# Designing a minibinder against a DUF2493 protein

A tyrosine on a β-strand is the landmark of this site on the target, a DUF2493 domain-containing protein from Alcanivoracaceae. Nearby helices add leucine, histidine and charged side chains. All structures and binding effects here are model predictions, so experiments might show something different.

Target sequence: MDSNRVLICGGEAGGSPHACLKALGQLLSLRKIDVALIHGGHPHAETAQRWAVSNGIDHIVYALNVRRHGDNAWRHLNRLLIEHGNPDGIVALNGGQGIDHLLRLAVREGIPVWKPYGSKVTDL

Starting binder, 82 residues: MIRVEVAKVSNSRGEKSVIIIAEIDGRVVDLEIPEEEQPKLKPSSSGSKARGVYRLPVDGKRYVEVEVEFTNEPYPRAYLRL

Here is the predicted structure of the unmutated complex.
């Protein structure tokens, strides 16, 4: 694989940046990341950006444009992340508006998803 | 239908750019705008705005003009010009 592009998404409003950083640290221990694709509409976007800078990782932040797209902004951004971002894998923190739609797109495209704080039912 | 968005790019050296992304009738095209090709903002004003107009080639026949509003806020916004 010449490039490993990882999409970072999710997070709950008011959630701990330490949880985000812990998951991203675990990810780095397991694989090399050439480009971090950051969901700009989710709460941990700034944390992920700072993390990427601190670790010397190239990154792209995809902005949410609610003013232009209204109620469809989340679906449009999710499609953009998949179609333009072309991730090789997705790290999905708990929460995040529109995350279910994003993950459905990922399944359809065959993109692996890692949920470090996923369901307690251990469906993984 | 034409949809336009922007993304902020940073590399490991802290160099920044903006990618303009347009979806035109299901086709996605982009143009990366390096920092030196972006209008300058007044650094002392959080409400400072500047605009640039860029042409994105769509195919061998057409271009789409996109106006990008740059701000000191977290990310710029793009608007289709017709």
């Amino acid at each position: 694989m010449d490039s490993n592009r990882v999409l970072i998404c999710g997070g709950e409003a008011g959630g701990s940046p330490h949880a985000c950083l812990k998951a991203l640290g675990q990810l780095l221990s397991l694989r090399k990341i050439d480009v971090a694709l950051i969901h700009g509409g989710h709460p941990h976007a700034e944390t992920a950006q700072r993390w990427a800078v601190s670790n010397g990782i190239d990154h792209i932040v995809y902005a949410l444009n609610v003013r232009r797209h209204g109620d469809n902004a989340w679906r449009h951004l999710n499609r953009l992340l998949i179609e333009h971002g072309n991730p090789d894998g997705i790290v999905a923190l708990n929460g995040g508006q529109g995350i279910d739609h994003l993950l459905r797109l990922a399944v359809r495209e065959g993109i692996p998803v890692w949920k470090p704080y996923g369901s307690k039912v251990t469906d993984l | 239908m034409i949809r336009v968005e922007v993304a902020k790019v940073s590399n490991s050296r802290g160099e920044k750019s903006v990618i303009i992304i347009a979806e035109i009738d299901g086709r996605v095209v982009d143009l990366e705008i390096p920092e030196e090709e972006q209008p300058k903002l007044k650094p002392s004003s959080s409400g400072s705005k500047a605009r640039g107009v860029y042409r994105l080639p769509v195919d061998g026949k057409r271009y789409v003009e996109v106006e990008v509003e740059f701000t000191n806020e977290p990310y710029p916004r793009a608007y289709l010009r017709l």

At the start, the binder's first strand pairs with the target strand, with backbone hydrogen bonds from binder Lys8 and Ser10 to target Val61 and His59. Binder Ile21 rests against target Tyr62, Leu80 and His84. Each trial alters the baseline, meaning the best design so far, and is compared with it.

## Trial 1

What happens when Tyr75, in a binder loop, changes to Leu?

Result: Predicted binding is essentially unchanged, and the baseline stays. Tyrosine touches target Ala63 and hydrogen bonds to the backbone of Leu64. Leucine gives up that bond but reaches target Val61 as well as Ala63, while binder Val6 gains a backbone hydrogen bond with Ala63. The gains and losses may cancel.

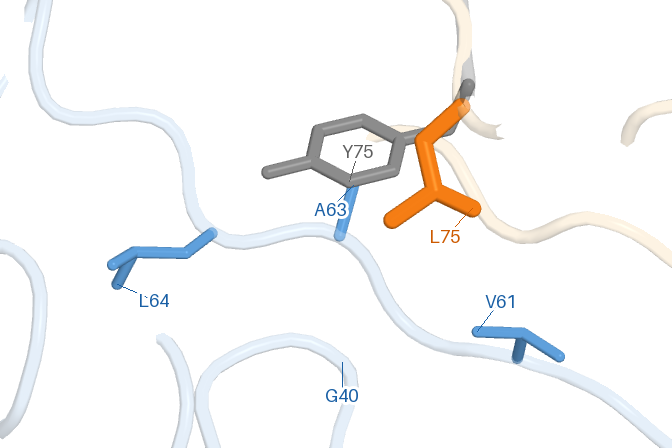
Tyr75 to Leu, with the old side chain gray, the new one orange, and target Gly40, Val61, Ala63 and Leu64 blue. The close-ups each come from a single predicted structure, whose polar contacts are dashed; only those that persist from model to model count as bonds in the text.

## Trial 2

How does the binder fare with Arg3 to Tyr in a loop, Asn11 to Lys in the first strand and Ile21 to Glu in the second?

Result: The variant ranks worse and is set aside. It cannot be placed reliably on the target, so its contacts are unknown. A charge where Ile21 meets target Tyr62, Leu80 and His84 is a plausible cause, since burying a carboxylate is costly, but the three substitutions cannot be separated.

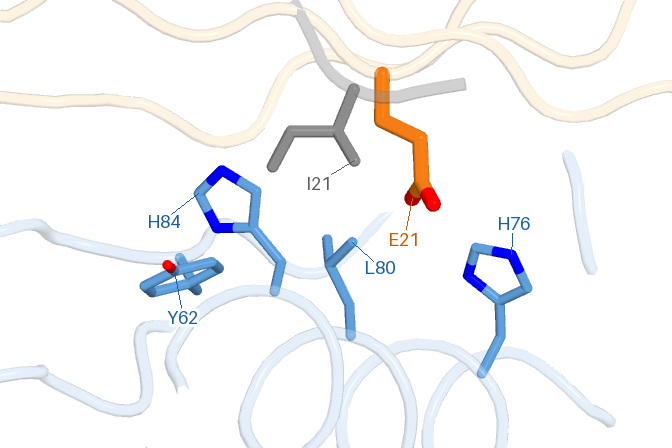
Ile21 to Glu, with target Tyr62, His76, Leu80 and His84.

## Trial 3

What does Val28 to Leu do in the binder's third strand?

Result: Predicted binding is improved, and Leu28 joins the baseline. Valine reaches only target His84, whereas leucine lies against Glu83 too. The longer nonpolar side chain probably covers this helix surface more fully. Close approaches between like charges also disappear, between binder Arg3 and target Arg79 and between binder Glu23 and target Glu83.

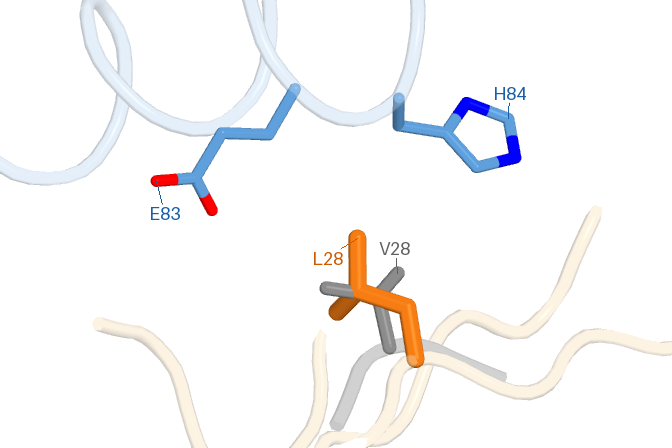
Val28 to Leu, beside target Glu83 and His84.

## Trial 4

What follows from combining Tyr75 to Ala with Arg77 to Asp and Tyr79 to Leu, both in the binder's sixth strand?

Result: The design ranks about the same, so none is kept. The binder shifts, Ala75 and Asp77 make no lasting contact, and position 79 goes from grazing target Arg67's neighbor Arg68 to grazing Gly40 and Glu46. Relief of repulsion between binder Arg77 and target Arg67 might offset the packing lost at position 75.

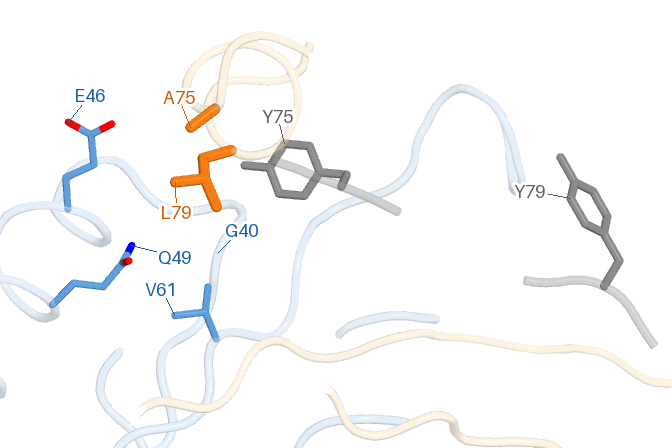
Tyr79 to Leu and Tyr75 to Ala, with the old binder overlaid on the new pose, near target Gly40, Glu46, Gln49 and Val61.

## Trial 5

Does Arg77 to Lys make a difference to the binder?

Result: The substitution is predicted to be harmless, but is not adopted. Lysine, like arginine, holds a positive charge near target Arg67. The backbone bond from binder Val6 to target Ala63 appears again without lifting the ranking.

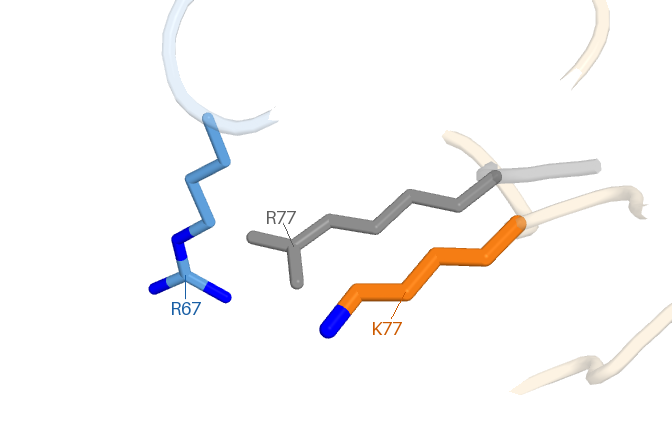
Arg77 to Lys, next to target Arg67.

## Trial 6

How does the binder's first strand respond to Asn11 to Tyr?

Result: Predicted binding is reduced, so Asn11 stays. Asparagine only brushes target Asp58, while tyrosine lies against His59 and pairs with its backbone. However, the binder shifts: Lys8 loses its backbone bond to target Val61, and Ala7 leaves target Tyr62. New packing by binder Val6 and Lys8 apparently fails to make up for the disturbed strand pairing.

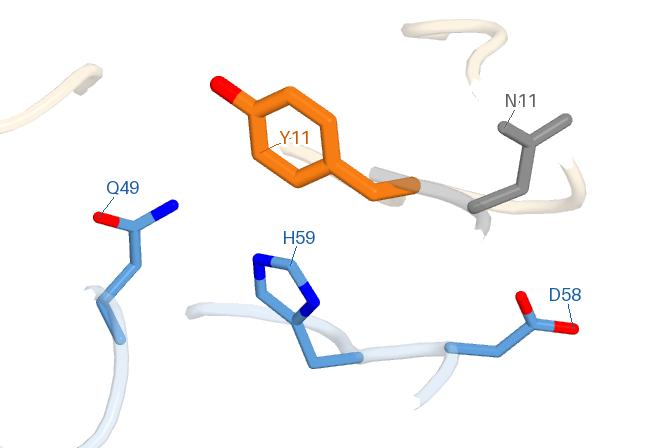
Asn11 to Tyr, with target Gln49, Asp58 and His59.

## Trial 7

What if the binder takes a large aromatic group, through Arg77 to Trp?

Result: This variant ranks level with the baseline and is not carried forward. Tryptophan removes the positive charge near target Arg67 and settles against Asn65 and Arg67. Elsewhere, binder Arg3 again approaches the like charge of target Arg79.

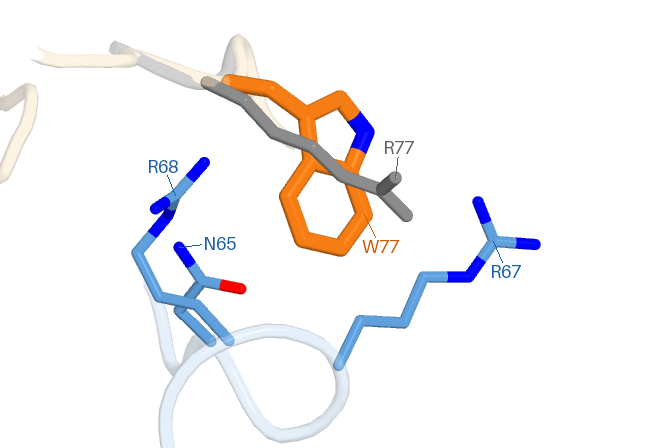
Arg77 to Trp, with target Asn65, Arg67 and Arg68.

## Trial 8

How does a smaller ring, Arg77 to Tyr, compare?

Result: Predicted binding is about the same, and the binder keeps Arg77. Tyrosine replaces the like-charge pairing with packing against target Arg67. Aromatic rings often suit arginine, but this contact brings no evident benefit.

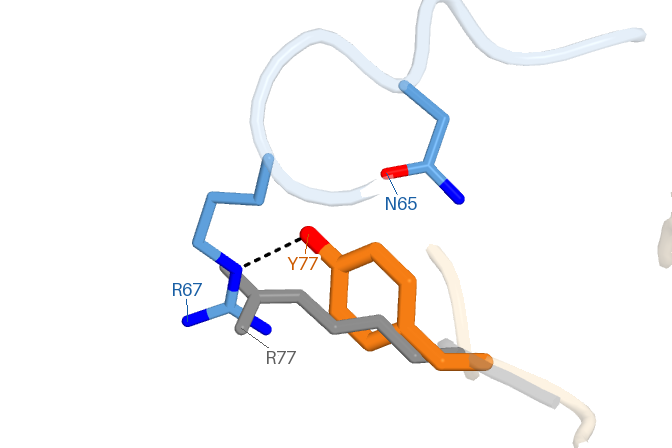
Arg77 to Tyr, near target Asn65 and Arg67.

## Trial 9

What is the effect of Tyr75 to Phe, which removes a hydroxyl from the binder loop?

Result: The design is expected to be a much stronger binder and becomes the baseline. Tyrosine touches only target Ala63 in the preceding baseline, whereas phenylalanine spreads across Val61, Tyr62 and Ala63. Binder Val6 gains its backbone bond to Ala63 and binder Ile21 meets Tyr62, although Ser12 loses a hydrogen bond to target Asp58.

Without a hydroxyl that needs water or a partner, the ring can probably sit more snugly on the strand. The Val6 bond alone is an unlikely explanation, since it also appears in trials 1 and 5.

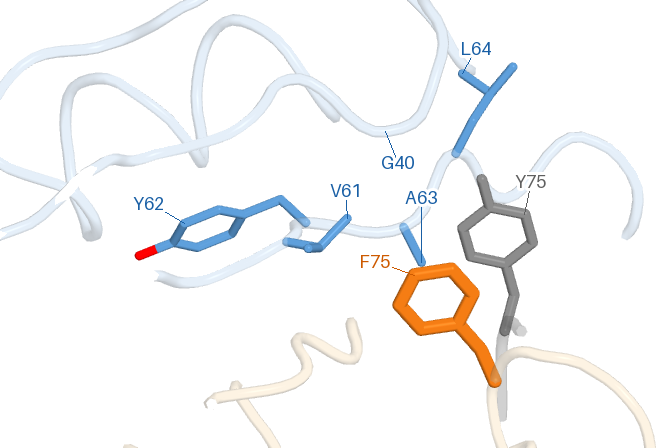
Tyr75 to Phe, with target Gly40, Val61, Tyr62, Ala63 and Leu64.

## Trial 10

What comes of reversing a charge near the binder's N-terminus, Arg3 to Glu?

Result: The reversal is predicted to be helpful, and Glu3 is kept. Arginine touches target His69 and His76 and forms a salt bridge with Glu83, but also sits near positive Arg79. Glutamate instead forms a salt bridge with target Arg67 and a backbone hydrogen bond to Arg68, which also gains a salt bridge with binder Glu5. Negative charge seems to suit these adjacent arginines.

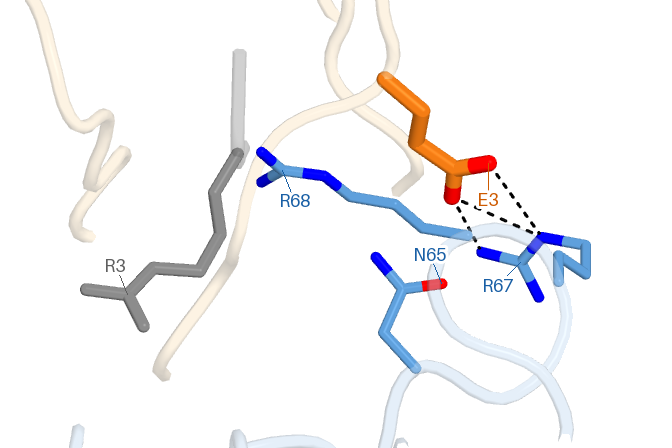
Arg3 to Glu, with the old binder overlaid on the new pose, near target Asn65, Arg67 and Arg68.

## Trial 11

Does Ser10 to Val matter in the binder's first strand?

Result: Predicted binding is effectively unchanged, as is the baseline. Valine generally favors strands, but here it makes the same packing contact and backbone hydrogen bond with target His59 as serine does.

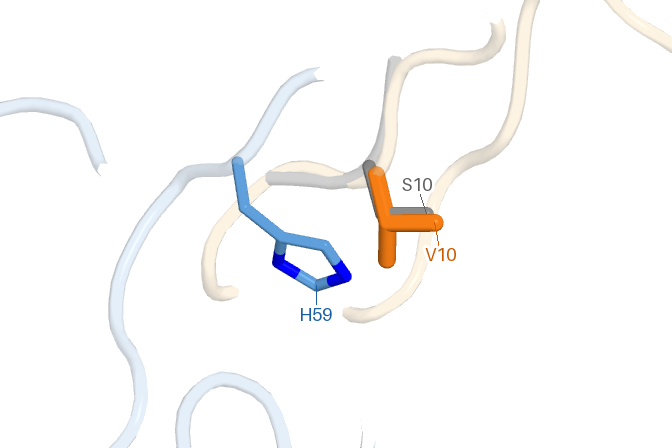
Ser10 to Val, beside target His59.

## Trial 12

What does Leu28 to Tyr do where the binder faces a target helix?

Result: It ranks neither better nor worse, and Leu28 remains. Tyrosine adds target Leu80 to leucine's contacts with Glu83 and His84, but binder Ile19 and Asp30 stop packing against His84. The ring seems to trade contacts with its neighbors for no net gain.

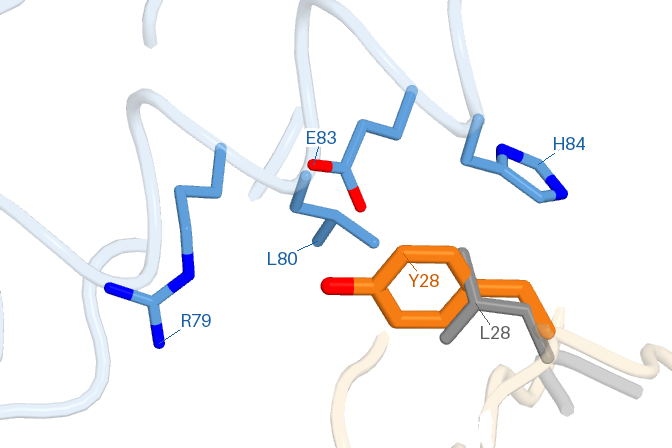
Leu28 to Tyr, with target Arg79, Leu80, Glu83 and His84.

## Trial 13

How does the binder fare with an aliphatic substitution, Arg77 to Leu?

Result: The ranking holds steady, and the baseline stays. Leucine keeps arginine's packing against target Arg67 without the positive charge. Together with the other substitutions here, this suggests that the apparent repulsion costs little, perhaps because water screens it.

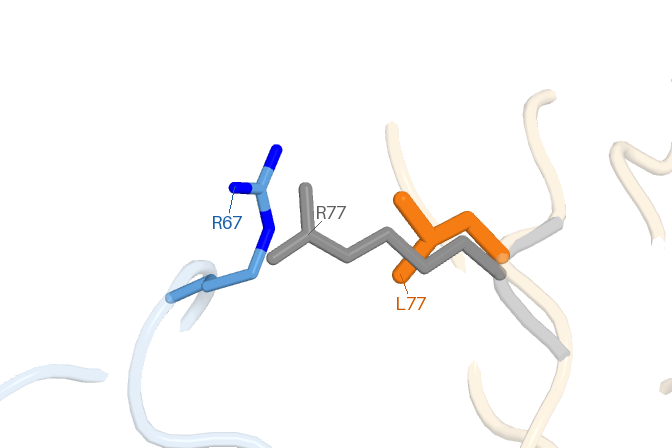
Arg77 to Leu, next to target Arg67.

## Trial 14

What happens in the binder loop with Phe75 to Val?

Result: A weaker binder is expected, so Phe75 is retained. Where the ring covers target Val61, Tyr62 and Ala63, valine scarcely reaches Ala63, and binder Val6 loses its backbone bond there. Valine is probably too short to span this patch.

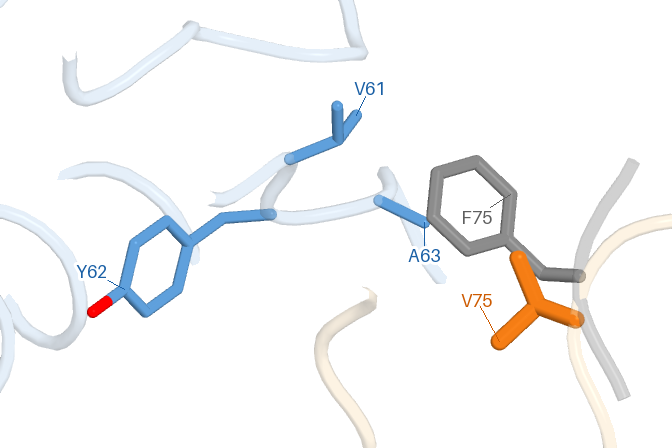
Phe75 to Val, with target Val61, Tyr62 and Ala63.

## Trial 15

What do Ser12 to Ala, Thr71 to Asp and Phe75 to Pro do together in the binder's loops?

Result: Predicted binding is greatly reduced, and all three are dropped. Ala12 keeps serine's contacts with target Gly56 and Asp58, and position 71 has no stable contact before or after. Proline touches target Ala63 but not Val61 or Tyr62, while binder Val6 loses its backbone bond and Ile21 leaves target Tyr62. Losing the ring is a likely contributor, given trial 14, though the other substitutions may share the blame.

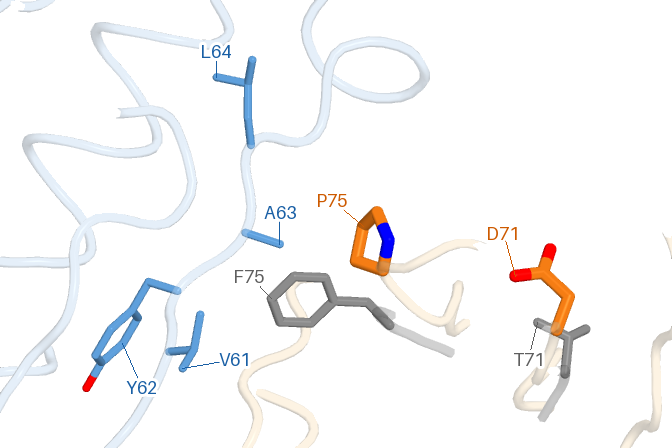
Phe75 to Pro and Thr71 to Asp, with target Val61, Tyr62, Ala63 and Leu64.

## Trial 16

What does a longer side chain, Ser10 to Leu, do on the binder's pairing strand?

Result: It is predicted to be harmless but no real help, so Ser10 stays. Leucine, like serine, rests against target His59 and bonds to its backbone. The extra bulk finds no new partner.

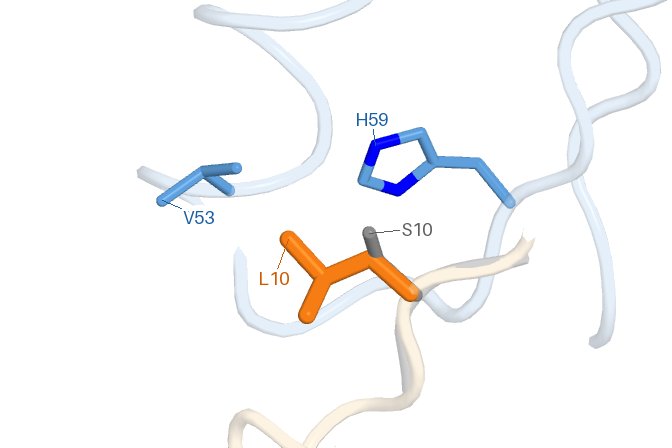
Ser10 to Leu, near target Val53 and His59.

## Trial 17

How do Glu5 to Ala, Val9 to Arg and Ser10 to Ile combine along the binder's first strand?

Result: The variant ranks better, and all three enter the baseline. Arg9 preserves valine's packing against target Ile60 and adds a salt bridge with Asp58, as suits a long side chain with a charged tip. Ile10 keeps serine's contacts with target His59 and adds further backbone hydrogen bonding there.

Ala5 gives up glutamate's bonds to target Arg68 and His69 and only skims Leu80. Binder Ser12 leaves target Gly56 and Asp58, and binder Ile19 moves from target His84 to Ile60. The gains apparently outweigh the losses, but no single substitution can be credited.

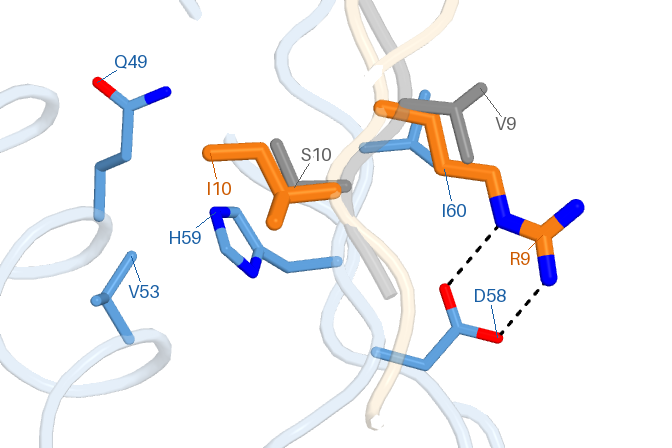
Ser10 to Ile and Val9 to Arg, with target Gln49, Val53, Asp58, His59 and Ile60.

## The final design

The best design overall comes from trial 17: MIEVAVAKRINSRGEKSVIIIAEIDGRLVDLEIPEEEQPKLKPSSSGSKARGVYRLPVDGKRYVEVEVEFTNEPFPRAYLRL

It differs from the start by Glu3, Ala5, Arg9, Ile10, Leu28 and Phe75. It ranks far better than the starting binder, and its interface is predicted with confidence.

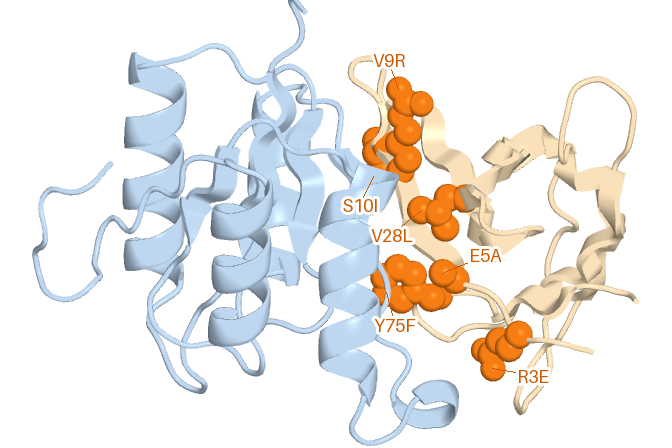
The final complex, with the target pale blue, the binder pale orange and side chains that differ from the start as orange spheres.

## What this target wants from a binder

The predictions favor a well-aligned strand, with binder Val6, Lys8 and Ile10 bonded to the backbones of target Ala63, Val61 and His59. Nonpolar side chains support that pairing. Phenylalanine is the best residue tried at binder position 75, covering target Val61 to Ala63. Binder Ile21 spans target Tyr62, Leu80 and His84, while Leu28 reaches target Glu83 and His84, where tyrosine does about as well.

At the ends of the strand, the favored designs carry charged side chains. Binder Glu3 finishes hydrogen bonded to target Asn65 and Arg68, and binder Arg9, tested only in combination, pairs with target Asp58. Binder positions 10 and 77 tolerate varied side chains.

The predictions argue against replacing binder Phe75 with valine or placing tyrosine at position 11. Proline at 75 and glutamate at 21 are also suspect, though each appears only alongside other substitutions.